# Shaping a minibinder against an archaeal TIGR04076 protein

The target, a TIGR04076 family protein from Archaea: MYKTIFTVVDVQEPRSLDGEPTHVKGPCKMYLPGDRMTIVGNPGRLVLEETDSVCLAAFSAILPLASAMEREVTEPWDYIDKIKYFSCPDSERPVVFRVERVKVEQGEYPTPYGSK

The starting binder, 73 residues long: MTIEELIESLENPKARKALETLLERLKYDKEDGEKPTEAELKRLIRRAFRDDEEAFKEKGEEFFKAFYNEFIN

The predicted pose of the binder on its target:
């Protein structure tokens, strides 16, 4: 099984788009650089002990990637193991995550229902 | 010492970046009439120092007092 670690590497200042003033004031209020979100297993679950903060918009956006990270890479066109960065959906002040896909032993992160 | 001078005193770039981010966030919040509680500020400062526990032990209280005086008091 794999765990996927999303580590905040950048919390960007608001930016104007198309010459229009931004409507947001200041950077993200949920994340600091170094914050983690750790997802393990399939079905994936959030590992609370290895998670520092959760914005629901960012969390929702990373779930498809975290789910895809559970597959073994067997084809040359499959580059899931090469994805290193992902940004939250906020286009005016993105939070950028480093993505780390780590193979772990199944017993390292047991679930109440004994997932394989 | 100012918050900026305290941040400059840190050698670890990860801690500097986290504290700079926190400072900018709180400056914008203040302009909107918003501020953290004392407990929230303590937690945020602890989180910002996650990669430099030695600096937190040495300077964490000084950082807390500086942020508290600027943004809460």

The site combined short pieces of strand with loops. On the target, Val11, Pro14, Pro27, Leu32 and Pro33 offered nonpolar surface, Lys25 and Lys29 supplied positive charge, and Asp10, Glu13, Asp35 and Asp52 supplied negative charge. The binder met this surface mainly with its second helix, joined by helix 3 and nearby loops.

None of these binders was made or assayed, so all structures and outcomes are computed predictions. A script chose the substitutions, and each candidate was built on the running best and compared with it.

## Candidate 1: K17T + A48E

The binder's Lys17, on helix 2, formed a salt bridge with target Asp10, hydrogen-bonded to the Val9 backbone and rested against Pro33. Ala48, on helix 3, grazed target Leu32.

This was a far poorer predicted binder and was dropped. It could not be placed reliably on the target, leaving no contacts to show which substitution was responsible.

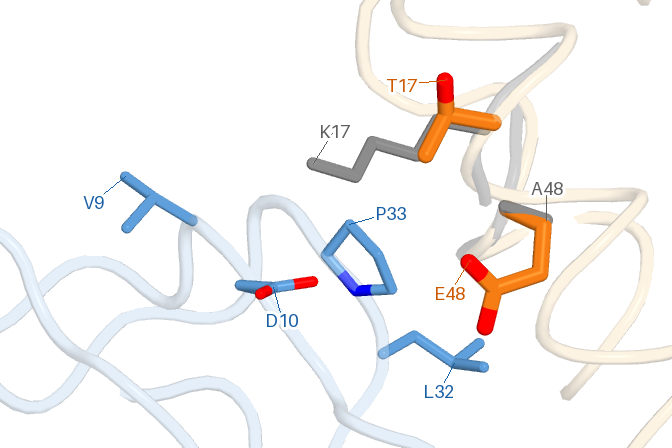
K17T + A48E overlaid on the earlier pose near target Asp10 and Leu32, with old side chains gray, new ones orange and target residues blue. Here and below, any dashes link polar atoms that lie close in one sampled model; the description keeps to bonds found in a majority of the models.

## Candidate 2: A18E + R47L

Ala18, on helix 2, lightly touched target Leu32 and Pro33, while Arg47, on helix 3, paired with target Asp35.

The pair was expected to hurt badly, and no dependable binding geometry emerged. Placing a charge beside nonpolar residues and removing a salt bridge were both plausible causes.

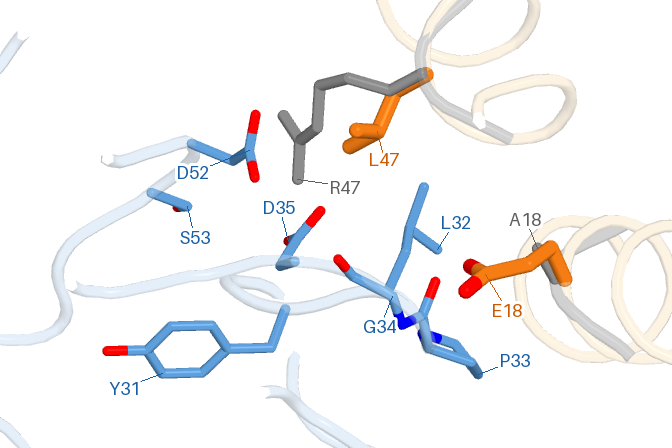
A18E + R47L overlaid on the earlier pose near target Leu32, Pro33 and Asp35.

## Candidate 3: D32P + E34D

The binder's Asp32, late in helix 2, and Glu34, in the following loop, formed salt bridges with target Lys25 and Lys29, respectively.

Predicted binding hardly moved, and the starting design stayed. Both bridges disappeared, while binder Arg25 gained a hydrogen bond to the target's Cys28 backbone. Either the bridges were worth little or the new bond may have compensated.

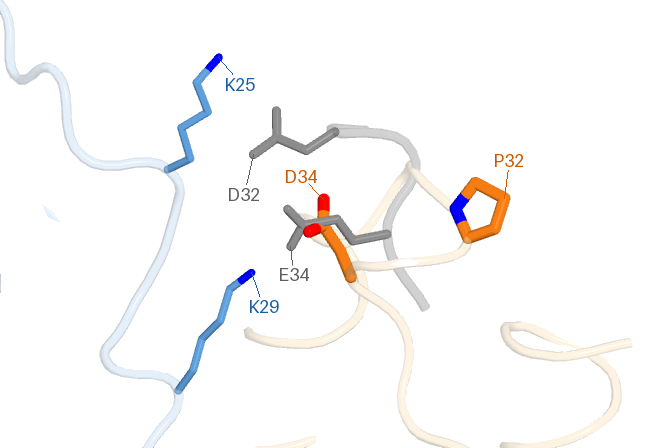
D32P + E34D beside target Lys25 and Lys29.

## Candidate 4: A18E + R50S

The binder's Ala18 brushed target Leu32 and Pro33. Its Arg50, in the loop after helix 3, lay against target Gly34, bonded to that residue's backbone and paired with Asp35.

The result was a much poorer predicted binder with no reliable placement. Serine lacks arginine's reach and charge, but A18E, shared with candidate 2, was also a suspect.

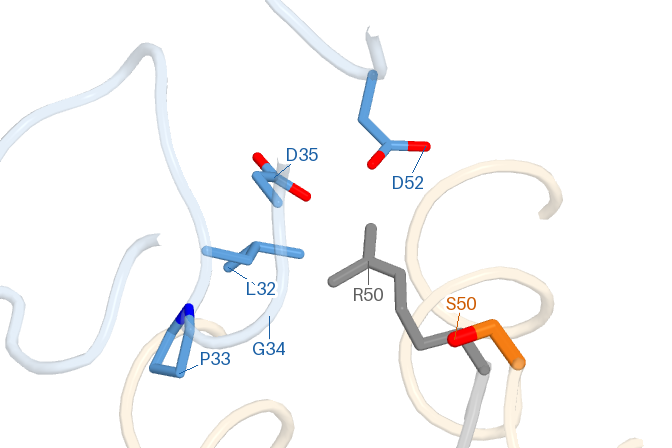
R50S overlaid on the earlier pose near target Gly34 and Asp35.

## Candidate 5: K17E + D29Q

On helix 2, Lys17 engaged target Val9, Asp10 and Pro33, and Asp29 formed a salt bridge with target Lys29.

The substitutions were expected to make little difference and were not kept. Glu17 still touched target Pro33, despite the like charge of Asp10 nearby, and Gln29 only skimmed target Lys29. Neither salt bridge seemed essential, so losing the lysine probably did not explain candidate 1 by itself.

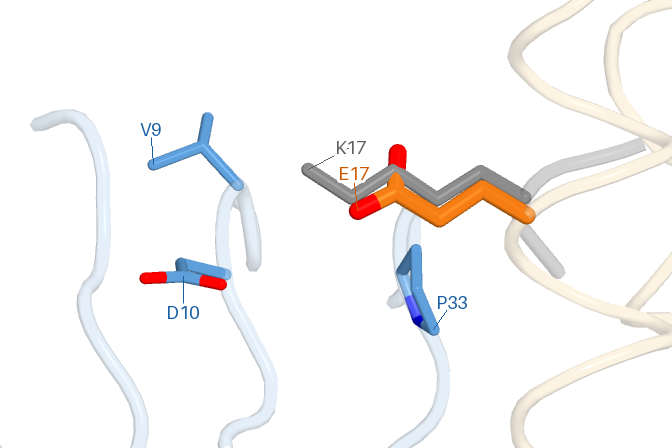
K17E beside target Val9, Asp10 and Pro33.

## Candidate 6: E31A + R47K

Glu31, on helix 2, had no lasting contact with the target. The binder's Arg47 paired with target Asp35.

This was a far better predicted binder and became the running best. Lys47 kept the salt bridge and added a hydrogen bond to target Ser53. Binder Tyr28 traded contact with target Lys25 for Glu13 and Pro14, and binder Lys17 lost its backbone bond. Lysine's compact charged tip may fit between the target's Asp35 and Ser53 better than arginine's broad one. Ala31 stayed clear of the target but could have contributed by stabilizing the helix.

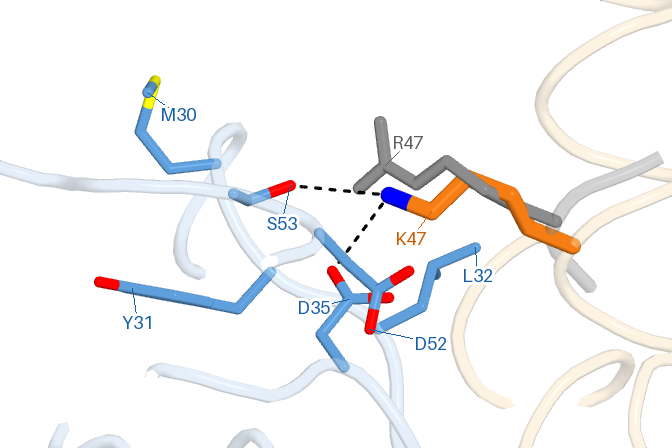
R47K beside target Asp35, Asp52 and Ser53.

## Candidate 7: E24I + D32Y

Glu24, on helix 2, sat near another negative residue, target Glu13. The binder's Asp32 lay against target Lys25 in a salt bridge.

The pair was expected to help, and it joined E31A + R47K in the running best. Ile24 now leaned on target Glu13, and Tyr32 on target Lys25. Replacing charge repulsion with nonpolar contact at position 24 was a likely benefit, although the two substitutions were not tried separately.

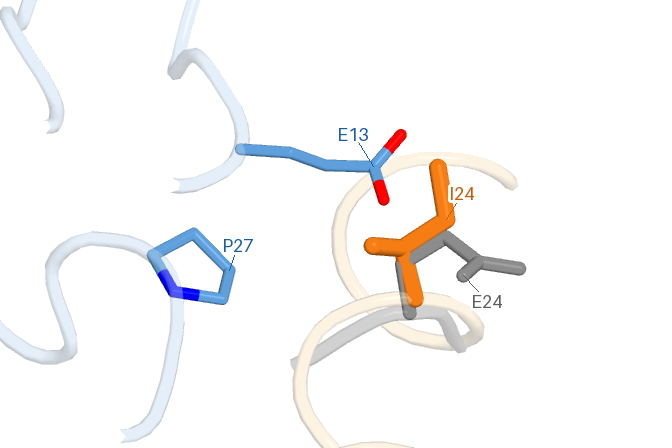
E24I beside target Glu13 and Pro27.

## Candidate 8: A18E + E34Q

The binder's Ala18 sat at the edge of target Leu32 and Pro33, and its Glu34 paired with target Lys29.

Predicted binding fell sharply. Glu18 pressed against target Pro33, Gln34 hydrogen-bonded to target Lys29, and binder Arg50 lost its bond to the target's Gly34 backbone. Every candidate containing A18E had fared badly, suggesting that a larger, charged side chain does not suit this nonpolar patch.

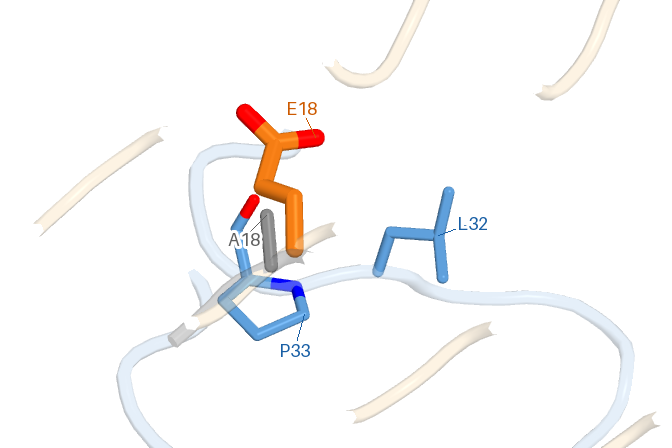
A18E beside target Leu32 and Pro33.

## Candidate 9: Y32D + R50H

Binder Tyr32 touched target Lys25. In the running best, Arg50 bonded to the target backbone at Pro33 and Gly34 and formed salt bridges with Asp35 and Asp52.

This candidate was a poorer predicted binder. Asp32 regained its bridge to target Lys25, while His50 kept the Pro33 bond but lost the target's aspartates. Histidine is shorter than arginine and mostly neutral, which probably explained the decline.

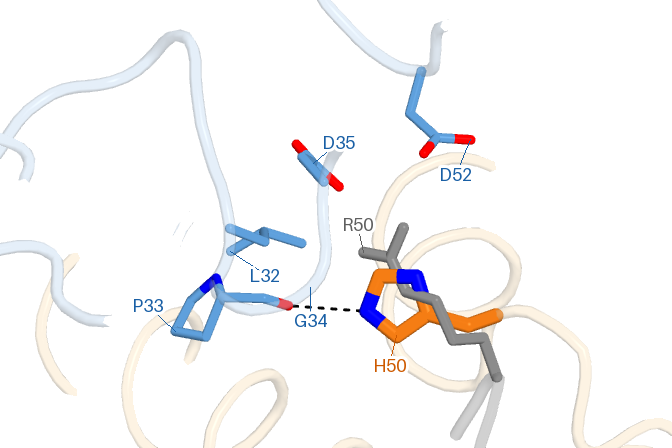
R50H beside target Pro33, Gly34, Asp35 and Asp52.

## Candidate 10: E34P + R50E

Both binder loop residues faced opposite charges on the target: Glu34 met Lys29, and Arg50 met Asp35 and Asp52.

These substitutions were expected to hurt greatly. Pro34 scarcely reached target Lys29, and Glu50 put a negative charge beside the aspartates. Binder Lys47 gained a bridge to target Asp52 but lost its bond to Ser53. Repulsion within the acidic patch was a likely cost.

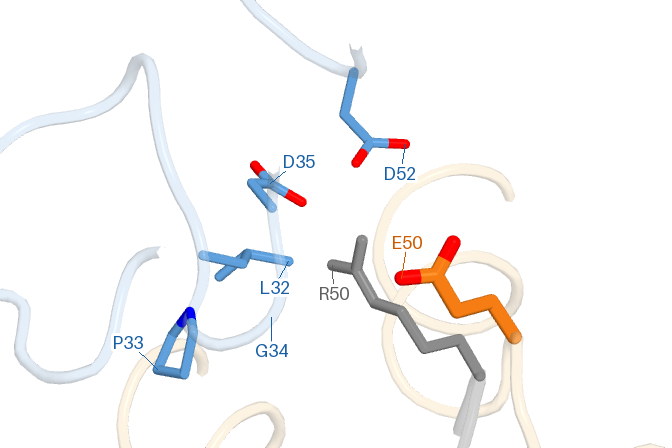
R50E beside target Asp35 and Asp52.

## Candidate 11: I24V + E34K

The binder's Ile24 rested on target Glu13, and its Glu34 paired with target Lys29.

A poorer predicted binder resulted. Val24 preserved the contact with a smaller side chain, while Lys34 brought positive charge close to the target's lysine. Repulsion, reduced nonpolar coverage or both could have been responsible.

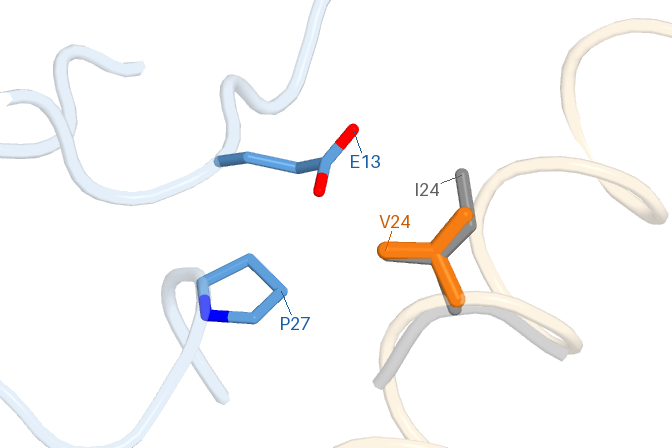
I24V beside target Glu13 and Pro27.

## Candidate 12: Y28F + E34K

Tyr28, on helix 2, spread its ring across target Glu13, Pro14, Gly26 and Pro27 and hydrogen-bonded to Glu13. Binder Glu34 bridged to target Lys29.

The combination was expected to hurt severely. Phe28 kept the ring contacts without the hydrogen bond, Lys34 again faced a like charge, and the binder's Arg25, Lys47 and Arg50 lost hydrogen bonds too. The drop exceeded that of candidate 11, which shared E34K, hinting that the tyrosine hydroxyl mattered.

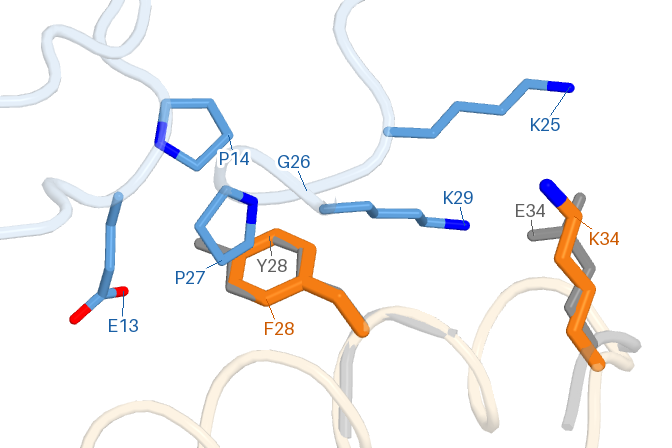
Y28F + E34K beside target Glu13, Pro14, Pro27 and Lys29.

## Candidate 13: Y32D + K65Q

Binder Tyr32 lay against target Lys25, whereas Lys65, on helix 4, made no consistent target contact.

Predicted binding was essentially unchanged, so the running best stood. Asp32 touched target Lys25 and paired with its charge, and Gln65 stayed off the interface. Position 32 appeared tolerant, which pointed toward E24I as the main influence in candidate 7 and R50H in candidate 9.

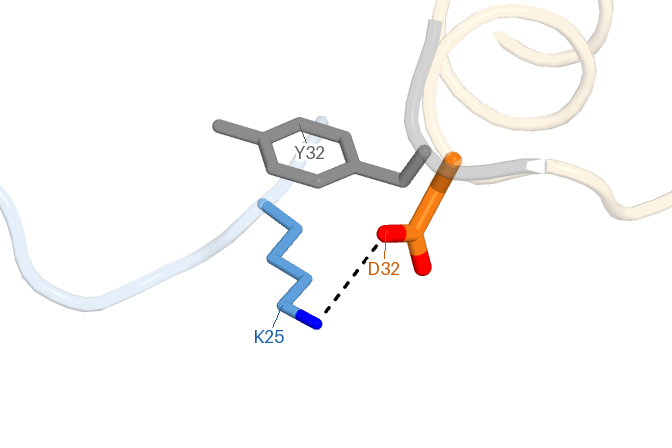
Y32D beside target Lys25.

## Candidate 14: I24K + K47R

The binder's Ile24 contacted target Glu13, and its Lys47 linked target Asp35 and Ser53.

This was a poorer predicted binder. Yet Lys24 added a salt bridge to target Glu13, and Arg47 kept the lysine's partners while reaching target Leu32 and the Met30 backbone. The contacts did not explain the loss, though it fitted the preference for lysine at 47 suggested by candidate 6.

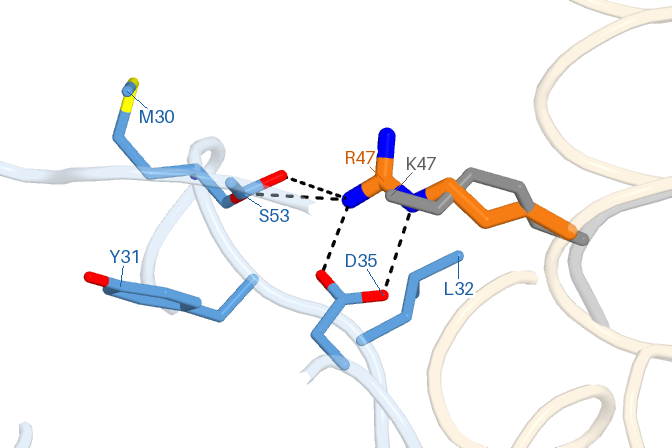
K47R beside target Met30, Leu32, Asp35 and Ser53.

## Candidate 15: Y28I + K47R

Binder Tyr28 bonded to target Glu13 and covered Pro14, Gly26 and Pro27. Binder Lys47 held target Asp35 and Ser53.

The changes made for a far poorer predicted binder. Ile28 reached only target Gly26, and Arg47 touched target Leu32 and Asp35 but lost Ser53. Since K47R had accompanied a smaller decline in candidate 14, removing the broad aromatic ring probably added to the damage.

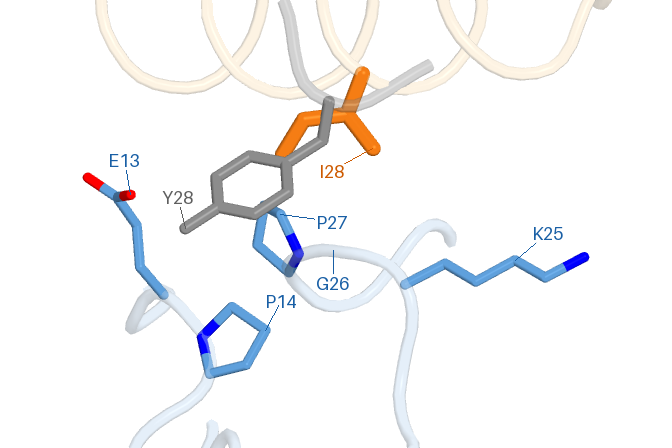
Y28I beside target Glu13, Pro14, Gly26 and Pro27.

## Candidate 16: Y32E + R50D

The binder's Tyr32 met target Lys25, and its Arg50 engaged the target backbone along with Asp35 and Asp52.

The pair was expected to hurt a great deal. Glu32 still touched the lysine, but Asp50 made no stable contact. Given the tolerance at position 32, the likelier cause was offering a short acidic side chain to an acidic patch.

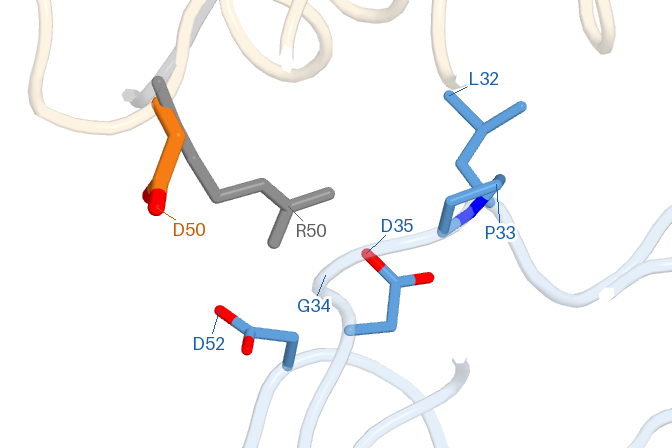
R50D with target Gly34, Asp35 and Asp52.

## Candidate 17: T21I + K47R

Thr21, on helix 2, nestled among target Val11, Leu32 and Pro33. Binder Lys47 interacted with target Asp35 and Ser53.

Predicted binding was poorer. Ile21 lost contact with target Leu32, while Arg47 reached Leu32 and the Met30 backbone but gave up Ser53. The larger isoleucine may have fitted less well, but candidate 14 declined similarly with K47R, so the effect of T21I remained uncertain.

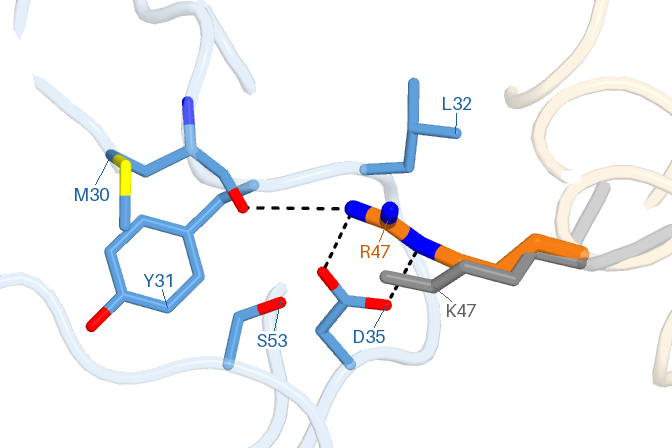
K47R near target Met30, Leu32, Asp35 and Ser53.

## Candidate 18: R25E + Y32M

Arg25, on helix 2, lay along target Lys29 and hydrogen-bonded to the backbone there and at Tyr31. Binder Tyr32 touched target Lys25.

This was a much poorer predicted binder. Met32 maintained the lysine contact, but Glu25 touched only target Pro27, and binder Arg50 lost its bond to target Pro33. A charged glutamate cannot donate hydrogen bonds to backbone carbonyls as arginine does, making R25E the likelier cause.

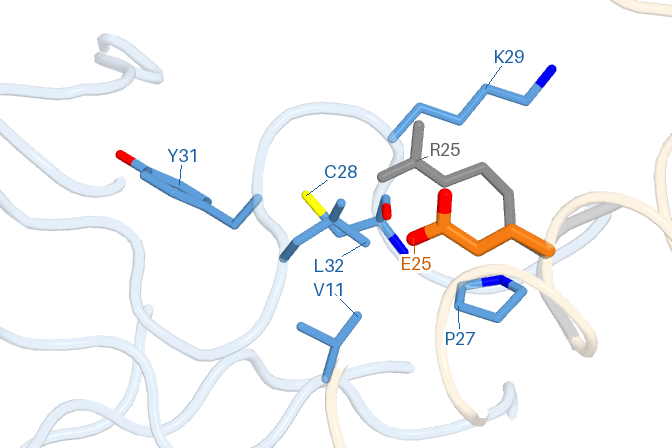
R25E beside target Pro27, Lys29 and Tyr31.

## Candidate 19: I24K + R50S

The binder's Ile24 leaned on target Glu13, and its Arg50 spanned target Pro33, Gly34, Asp35 and Asp52.

The substitutions were expected to hurt heavily. Lys24 paired with target Glu13 and binder Lys17 regained its backbone bond, but Ser50 had no lasting contact and binder Arg25 let go of target Tyr31. The gains apparently could not make up for the missing arginine.

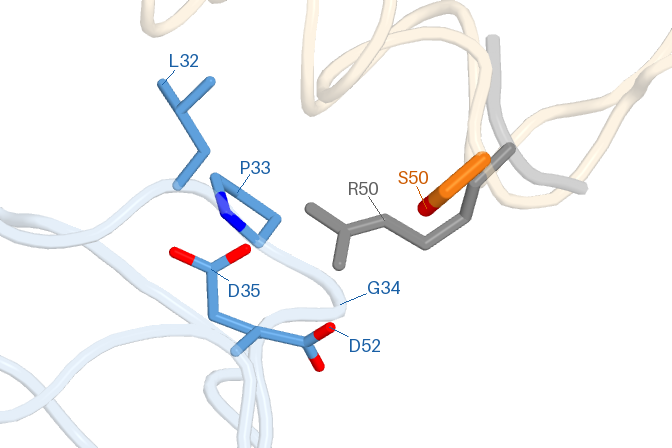
R50S with target Pro33, Gly34, Asp35 and Asp52.

## The final design

Candidate 7 was the best overall, carrying E24I + E31A + D32Y + R47K. It was a far better predicted binder than the starting design, and its interface was modelled with confidence.

Its sequence: MTIEELIESLENPKARKALETLLIRLKYDKAYGEKPTEAELKRLIRKAFRDDEEAFKEKGEEFFKAFYNEFIN

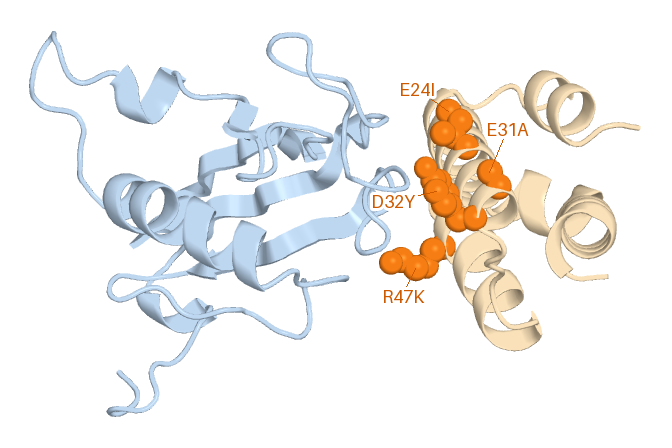
The final complex, with the target pale blue, the binder pale orange and side chains that differ from the start shown as orange spheres.

## What this target wants from a binder

The predictions favored positive charge facing the target's Asp35 and Asp52, with arginine at binder position 50 and lysine at 47. On helix 2, they favored Arg25 for bonding to the target backbone and Tyr28 for both its ring and its hydroxyl. Nonpolar isoleucine suited position 24, and the best design kept the small Ala18 and Thr21 beside target Leu32 and Pro33. Binder position 32 seemed flexible, and the salt bridges from 17 and 29 appeared dispensable. Because substitutions came in pairs, these preferences remain inferences.

The predictions argued against glutamate at binder positions 18 and 25, short or acidic side chains at 50, and removal of the tyrosine at 28. They also favored keeping like charges apart, with no acid at position 24 facing target Glu13 and no lysine at 34 facing target Lys29.